# Mutating an antibody Fv against Alba

The starting design was an antibody Fv directed at Alba, a DNA/RNA-binding protein from Thermoplasma volcanium.

Target: MAEENIIFVGKKPTMNYVLAVVTQFNNNANKIIIKARGKTISKAVDVAEITRHKFIPDAKYEEIRLDTETLQGERGSSNVSSIEITLSR

Starting design: VH: EVQLVQSGAEVKKPGSSVKVSCKASGGSFSLSYVSWVRQAPGQGLEWMGGIYIFFEIINYAQKFQGRVTITADESTSTAYMELSSLRSEDTAVYYCARGHILTFGFGFESWGQGTLVTVSS VL: NFMLTQPHSVSESPGKTVTISCTRSSGSIGSYGVYWYQQRPGSAPTTVIYRNTNRPSGVPDRFSGSIDSSSNSASLTISGLKTEDEADYYCQSFDGNSPIVVFGGGTKLTVL

Folding the sequences together gives this model.
């Protein structure tokens, strides 16, 4: 996947990420990857669903990947859930 | 066809503010990206900032951050640009410009007629 | 954080073809779309090309846009040049990560 087609969902409002996804499709992207970890996973699903239902009705889920990421640091390790949602048209 | 009609020319003193309006007709106002672009006498086009109407998301050019405020009123299909702390180098024609966010990208499909703002002592 | 560079002026005779270049200083010209605007003296700009190569409704097909990735540039080509084509022409693109809009410096086209 090209890195310019990835939207990492963070603490901004949901509609900011929806706009980012919509503008990527408008710029000729065929495929967008929405990534999130932890608490923002539900927001990533909202982003995908709002995009599909309200703005890009011909977008389809190509792949949804769920995983666990282990973060290592000097303060110790931690596990966090992650999601990658691939939308294509 | 979307048409953009701007408020009339203004003469302002240094240190004051100006607020220019841009009324849209035809097409969808809510699915618009509306930008403000200025042109000083004999100079080129300079982007100041823009607003995604439905999303209420505003971007400003760094040069104007802190002096420009862009707003919109969906009920009247009108966008506004206010520039504060005016100086003589702010003398320019101010344009609003609009594109449909789903079909035109970040470019401009329609332009207003322009509003001359003259800043003189 | 990039510049679009255009020639200051170009001239050509009626009936001939002219090409106006637009070179991007950093980042790929083709990634973000290039737009072209015509501005006649005393008038607001009008759009002649959007998203690299597309013409809005009502723009004659003698106006065409193109991208050259090897020179990191876009071009506006006007064939069958008419005296009414005498105007300033601006290219425009943007920074993809936080869409910042940037215009080229403009090109004065004179039709002799």
């Amino acid at each position: 996947m090209a890195e310019e087609n990835i939207i990492f969902v963070g603490k901004k409002p949901t509609m900011n990420y929806v706009l980012a996804v919509v503008t990527q499709f408008n710029n000729n992207a065929n495929k967008i990857i929405i990534k999130a970890r932890g608490k923002t996973i539900s927001k990533a699903v909202d982003v995908a669903e709002i995009t599909r239902h309200k703005f890009i009705p011909d977008a389809k889920y190509e792949e949804i990947r769920l995983d666990t990421e282990t973060l290592q640091g000097e303060r110790g390790s931690s596990n966090v859930s992650s999601i990658e949602i691939t939308l294509s048209r | 066809e979307v048409q953009l009609v701007q408020s009339g020319a203004e003469v302002k003193k240094p240190g004051s503010s100006v607020k220019v309006s841009c009324k849209a007709s035809g097409g969808s106002f809510s699915l618009s990206y509306v930008s403000w672009v200025r042109q000083a006498p004999g100079q080129g086009l300079e982007w100041m900032g823009g607003i995604y109407i439905f999303f209420e998301i505003i971007n400003y050019a760094q040069k104007f951050q802190g002096r420009v405020t862009i707003t919109a009123d969906e009920s009247t299909s009108t966008a506004y640009m206010e520039l504060s702390s005016l100086r003589s180098e702010d003398t320019a024609v101010y344009y609003c410009a609009r594109g449909h966010i789903l079909t035109f990208g970040f470019g401009f499909e329609s332009w207003g007629q322009g509003t001359l703002v003259t800043v003189s002592s | 954080n990039f510049m679009l560079t255009q020639p200051h002026s170009v001239s050509e005779s009626p009936g001939k073809t002219v090409t106006i270049s637009c070179t991007r200083s950093s980042g790929s010209i083709g990634s973000y779309g290039v737009y072209w605007y015509q501005q006649r003296p005393g008038s607001a700009p009008t759009t002649v090309i959007y998203r690299n190569t597309n013409r809005p409704s009502g723009v004659p097909d003698r106006f065409s846009g193109s991208i050259d990735s090897s020179s990191n540039s876009a071009s506006l080509t006007i064939s069958g040049l008419k005296t009414e084509d005498e105007a300033d022409y601006y290219c425009q693109s943007f920074d993809g990560n936080s869409p910042i809009v940037v215009f080229g410096g403009g090109t004065k086209l004179t039709v002799l």

Binder residues are marked HC (heavy chain) or LC (light chain) and numbered sequentially along each chain, not by an antibody scheme. The structures and binding effects described here, however plausible, were computed and never measured.

CDR-H2 lay on a mostly hydrophobic helical surface, with HC Tyr52, Phe54, Phe55 and Ile57 together covering Alba's Met15, Asn16, Val18, Leu19, Lys54 and Phe55. In CDR-H3, HC Leu102 rested against target Phe55 and HC Phe106 against target Thr23, while the HC Ile101 backbone hydrogen-bonded to target Asn26. LC Arg51 bonded to Alba's Asn28 and Asn26 backbone.

## Design 1: LC G33N

LC G33N tightened the binder's predicted hold on Alba relative to the start. The CDR-L1 glycine had made no consistent contact, whereas asparagine hydrogen-bonded to the target's Asn26 backbone and to Asn28. An amide can both donate and accept hydrogen bonds, which probably suited this asparagine-rich helix end. This design became the current lead.

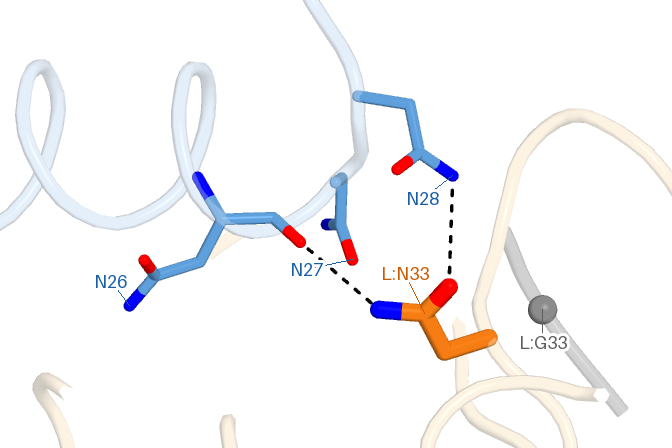
LC G33N, with the old residue gray, the new one orange, and target Asn26, Asn27 and Asn28 blue. In every panel, a dashed line is a polar contact in that particular model; only those that persist from model to model count as bonds in the text.

## Design 2: HC Y52F

With HC Y52F, predicted binding was about level with the current lead. Either ring lay against target Leu19, suggesting that the hydroxyl contributed little. Contacts shifted elsewhere without net benefit, and tyrosine stayed.

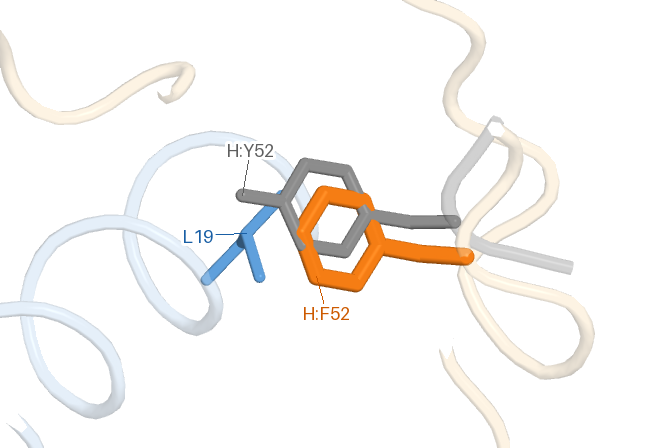
HC Y52F beside target Leu19.

## Design 3: HC Y52F and LC N97K

The variant combining HC Y52F and LC N97K was predicted to perform on par with the current lead. HC Phe52 again met target Leu19. In CDR-L3, LC Asn97 had hydrogen-bonded to target Gln24, while lysine only grazed Alba's Thr23 and Gln24. That bond was perhaps dispensable, or offset by new packing of HC Leu31 and Ile101 against target Phe55. The pair was not adopted.

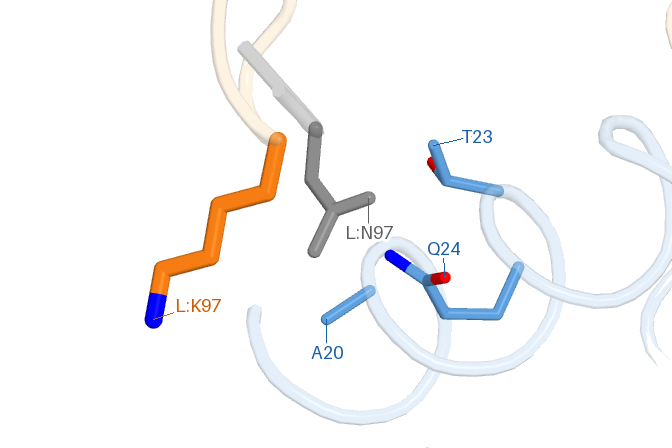
LC N97K with target Ala20, Thr23 and Gln24.

## Design 4: HC F106V and LC N97K

Introducing HC F106V and LC N97K greatly raised predicted affinity over the current lead. Yet both positions lost contacts. HC Phe106 had pressed against target Thr23 and Asn26, whereas valine just brushed Thr23. LC Lys97 gave up the bond to target Gln24 and found no steady partner.

The gains appeared at LC Ser31, which packed against and hydrogen-bonded to target Glu4, and bonded through its backbone to target Asn27. Removing a bulky ring may have let the light chain settle differently, but neither mutation was tested alone. Both were carried forward.

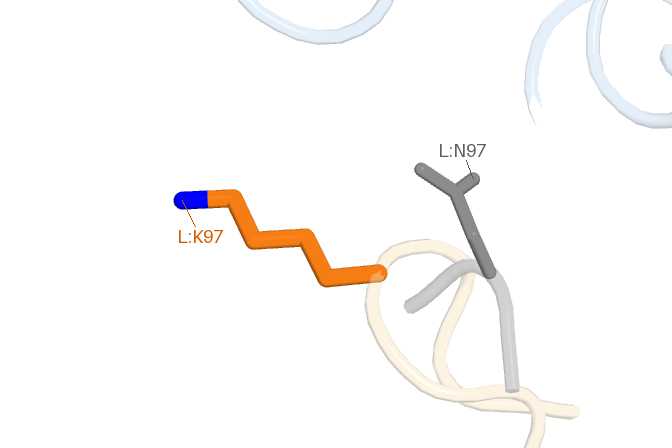
LC N97K, with the old binder superimposed on the new pose and no target residue near enough to draw.

## Design 5: LC R51E

LC R51E left the modelled grip looser than the current lead's. The CDR-L2 arginine had bonded to Alba's Asn26 backbone and Asn28; glutamate scarcely reached Asn26. The cost may have come less from those lost bonds than from placing a negative charge near a helix end, where backbone carbonyl oxygens are exposed. Arginine was retained.

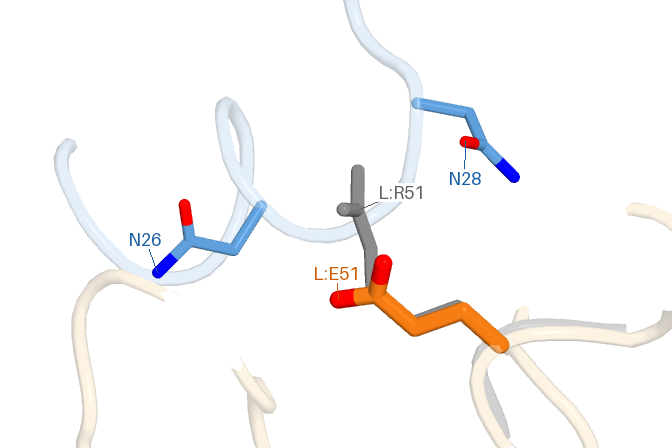
LC R51E with target Asn26 and Asn28.

## Design 6: HC L102H and LC S31E

With HC L102H and LC S31E, predicted binding fell far below the current lead. HC Leu102 had packed against target Phe55 and bonded through its backbone to target Asn26, while LC Ser31 had engaged target Glu4 and Asn27. The variant could not be placed reliably, so its contacts were unknown. A polar histidine near Alba's Phe55, or an acid near its Glu4, could have been responsible. Both were dropped.

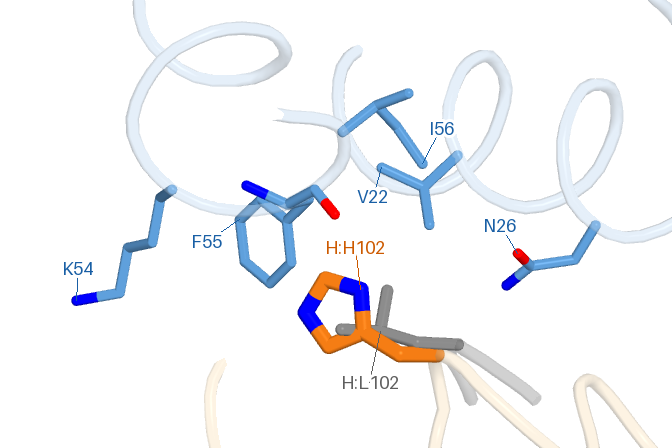
HC L102H with target Val22, Asn26, Lys54, Phe55 and Ile56.

## Design 7: LC R51T

The LC R51T variant performed about as well as the current lead in the predictions. Like glutamate, threonine lost arginine's hydrogen bonds and only skimmed target Asn26. The comparison suggested that those bonds were expendable and that glutamate's charge had been the problem. The current lead was unchanged.

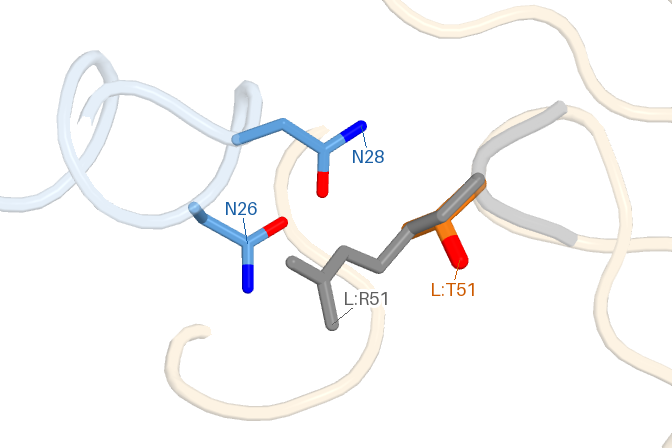
LC R51T with target Asn26 and Asn28.

## Design 8: HC L102Y

Introducing HC L102Y sharply lowered expected affinity relative to the current lead. Leucine had contacted target Phe55 and Asn26, but no trustworthy arrangement emerged with tyrosine. Like histidine, it has a rigid ring with a polar group, which may have fitted poorly where an aliphatic side chain had sat. Leucine stayed.

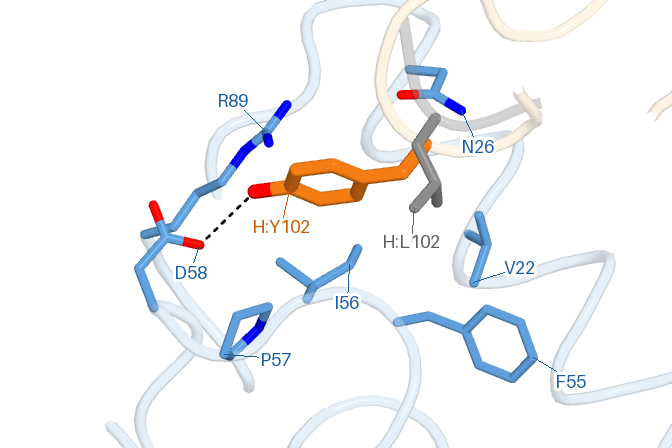
HC L102Y amid target residues including Val22, Asn26, Phe55 and Ile56.

## Design 9: LC N33L

LC N33L made the computed hold much looser than the current lead's. By now LC Asn33 hydrogen-bonded to Alba's Asn27, Asn28 and Asn26 backbone. Leucine preserved the packing and backbone bond to target Asn27, but lost all the side-chain bonds. HC Leu102 also parted from target Phe55, and LC Ser31 from target Glu4. Since leucine is of similar size, the amide's chemistry seemed to matter, and asparagine was kept.

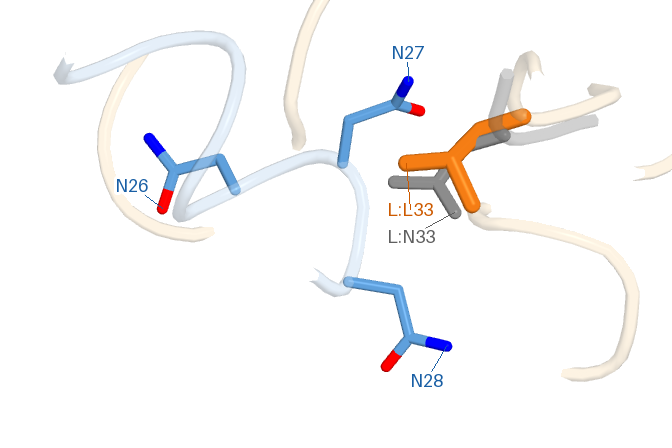
LC N33L with target Asn26, Asn27 and Asn28.

## Design 10: LC S98P

With LC S98P, predicted binding rose above the current lead. Neither serine nor proline made lasting contact with Alba, but neighbouring LC Lys97 gained a hydrogen bond to the target's Glu4 backbone and packing against its Ala20. Proline restricts the backbone and may have held CDR-L3 in a shape that presented the lysine. This design became the current lead.

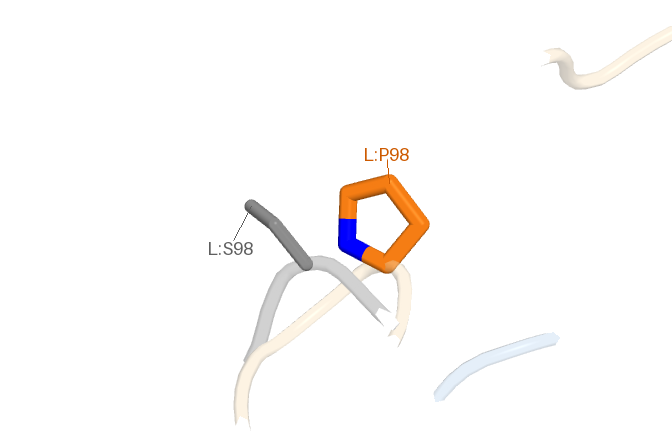
LC S98P, with no target residue close enough to show.

## Design 11: LC Y32N

The LC Y32N variant was predicted to roughly match the current lead. Tyrosine had only glanced off target Glu4 and Asn27, whereas asparagine hydrogen-bonded to Asn27. However, LC Lys97 lost its bond to target Glu4, and HC Phe54 its contact with target Lys54, possibly cancelling the gain. Tyrosine remained.

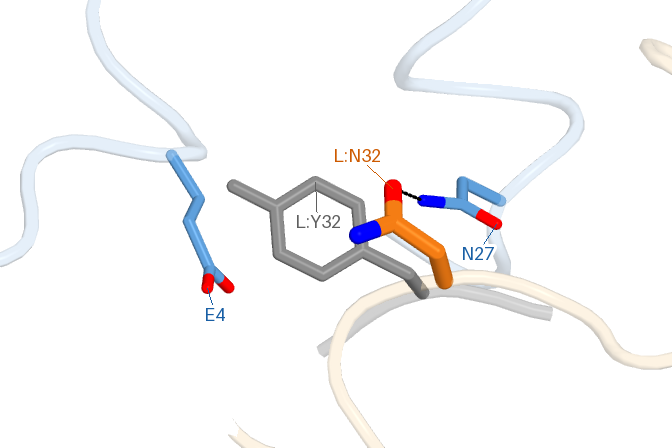
LC Y32N with target Glu4 and Asn27.

## Design 12: HC F54V and HC G105Q

Introducing HC F54V and HC G105Q cut predicted affinity far below the current lead's. HC Phe54 had covered target Met15, Lys54 and Phe55, and HC Gly105 had lightly touched target Asn26. The new complex was too uncertain to assign contacts. Valine may have been too short, or glutamine may have crowded CDR-H3; the effects could not be separated. Neither was kept.

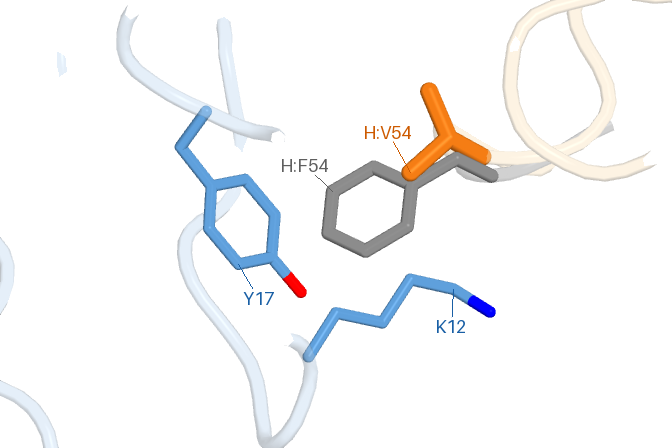
HC F54V with target Lys12 and Tyr17, the old binder overlaid on the new pose.

## Design 13: HC L31W and HC Y52L

HC L31W with HC Y52L left the predicted hold far weaker than the current lead's. HC Leu31, in CDR-H1, had leaned on target Phe55, and HC Tyr52 on target Leu19. No dependable pose was found for the variant. Tryptophan's bulk and the loss of a flat ring at HC position 52 were both possible causes, and the pair was discarded.

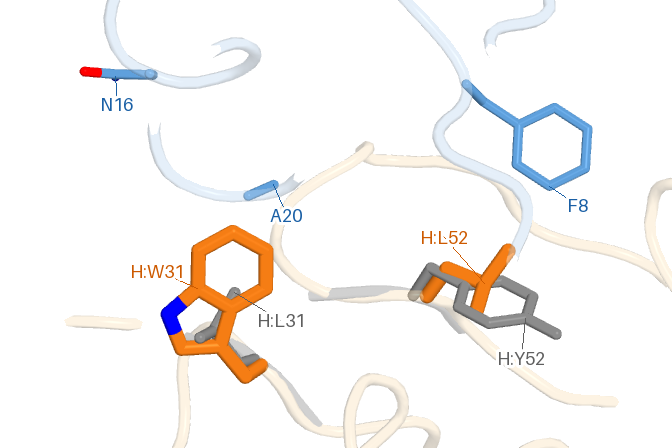
HC Y52L and L31W with target Phe8, Asn16 and Ala20, the old binder overlaid on the new pose.

## Design 14: HC I57F

With HC I57F, computed binding dropped steeply from the current lead. Phenylalanine met target Asn16 and Leu19, just as isoleucine had. LC Lys97 traded packing against target Ala20 for a bond to the target's Ile6 backbone, and LC Phe94 reached target Thr23. These contacts did not explain so large a loss. Isoleucine was retained.

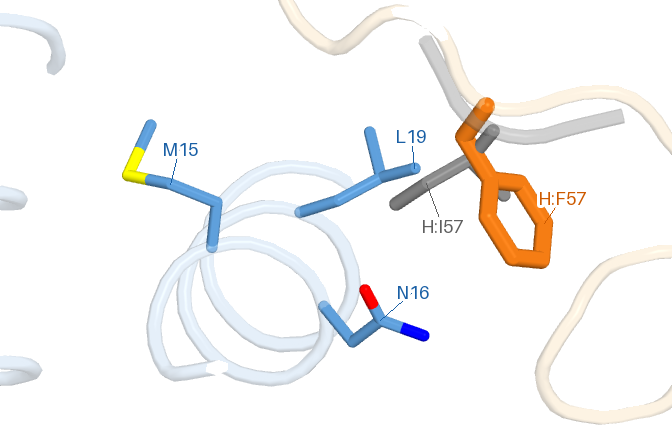
HC I57F with target Met15, Asn16 and Leu19.

## The final design

Design 10 was the best overall, carrying HC F106V with LC G33N, N97K and S98P. It was predicted to bind far better than the start, with a confidently modelled interface.

Final design: VH: EVQLVQSGAEVKKPGSSVKVSCKASGGSFSLSYVSWVRQAPGQGLEWMGGIYIFFEIINYAQKFQGRVTITADESTSTAYMELSSLRSEDTAVYYCARGHILTFGVGFESWGQGTLVTVSS VL: NFMLTQPHSVSESPGKTVTISCTRSSGSIGSYNVYWYQQRPGSAPTTVIYRNTNRPSGVPDRFSGSIDSSSNSASLTISGLKTEDEADYYCQSFDGKPPIVVFGGGTKLTVL

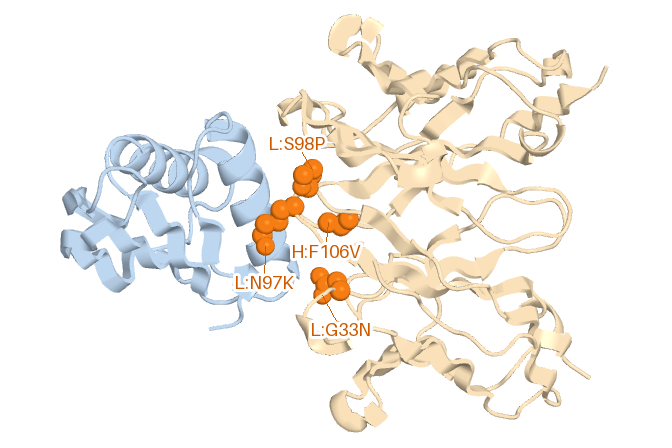
The final complex, with Alba pale blue, the binder pale orange, and side chains that differ from the start as orange spheres.

## What Alba wanted from a binder

Over Alba's Met15, Val18, Leu19 and Phe55, the predictions favored the original hydrophobic set: aromatic rings at HC 52, 54 and 55, leucines at HC 31 and 102, and isoleucine at HC 57. Tyrosine and phenylalanine served alike at HC 52. HC 31 and 54 were changed only alongside other positions, and HC 55 was never varied.

At Alba's Asn26, Asn27 and Asn28, they favored a hydrogen-bonding amide at LC 33, supported by LC Ser31, with arginine or threonine at LC 51. They also favored the smaller valine at HC 106 paired with lysine at LC 97, and proline at LC 98, beside which the lysine reached target Glu4, Ile7 and Ala20.

The substitutions to avoid, by prediction, were bulky rings at HC 57 and 102, a nonpolar replacement for LC Asn33, and negative charge at LC 51.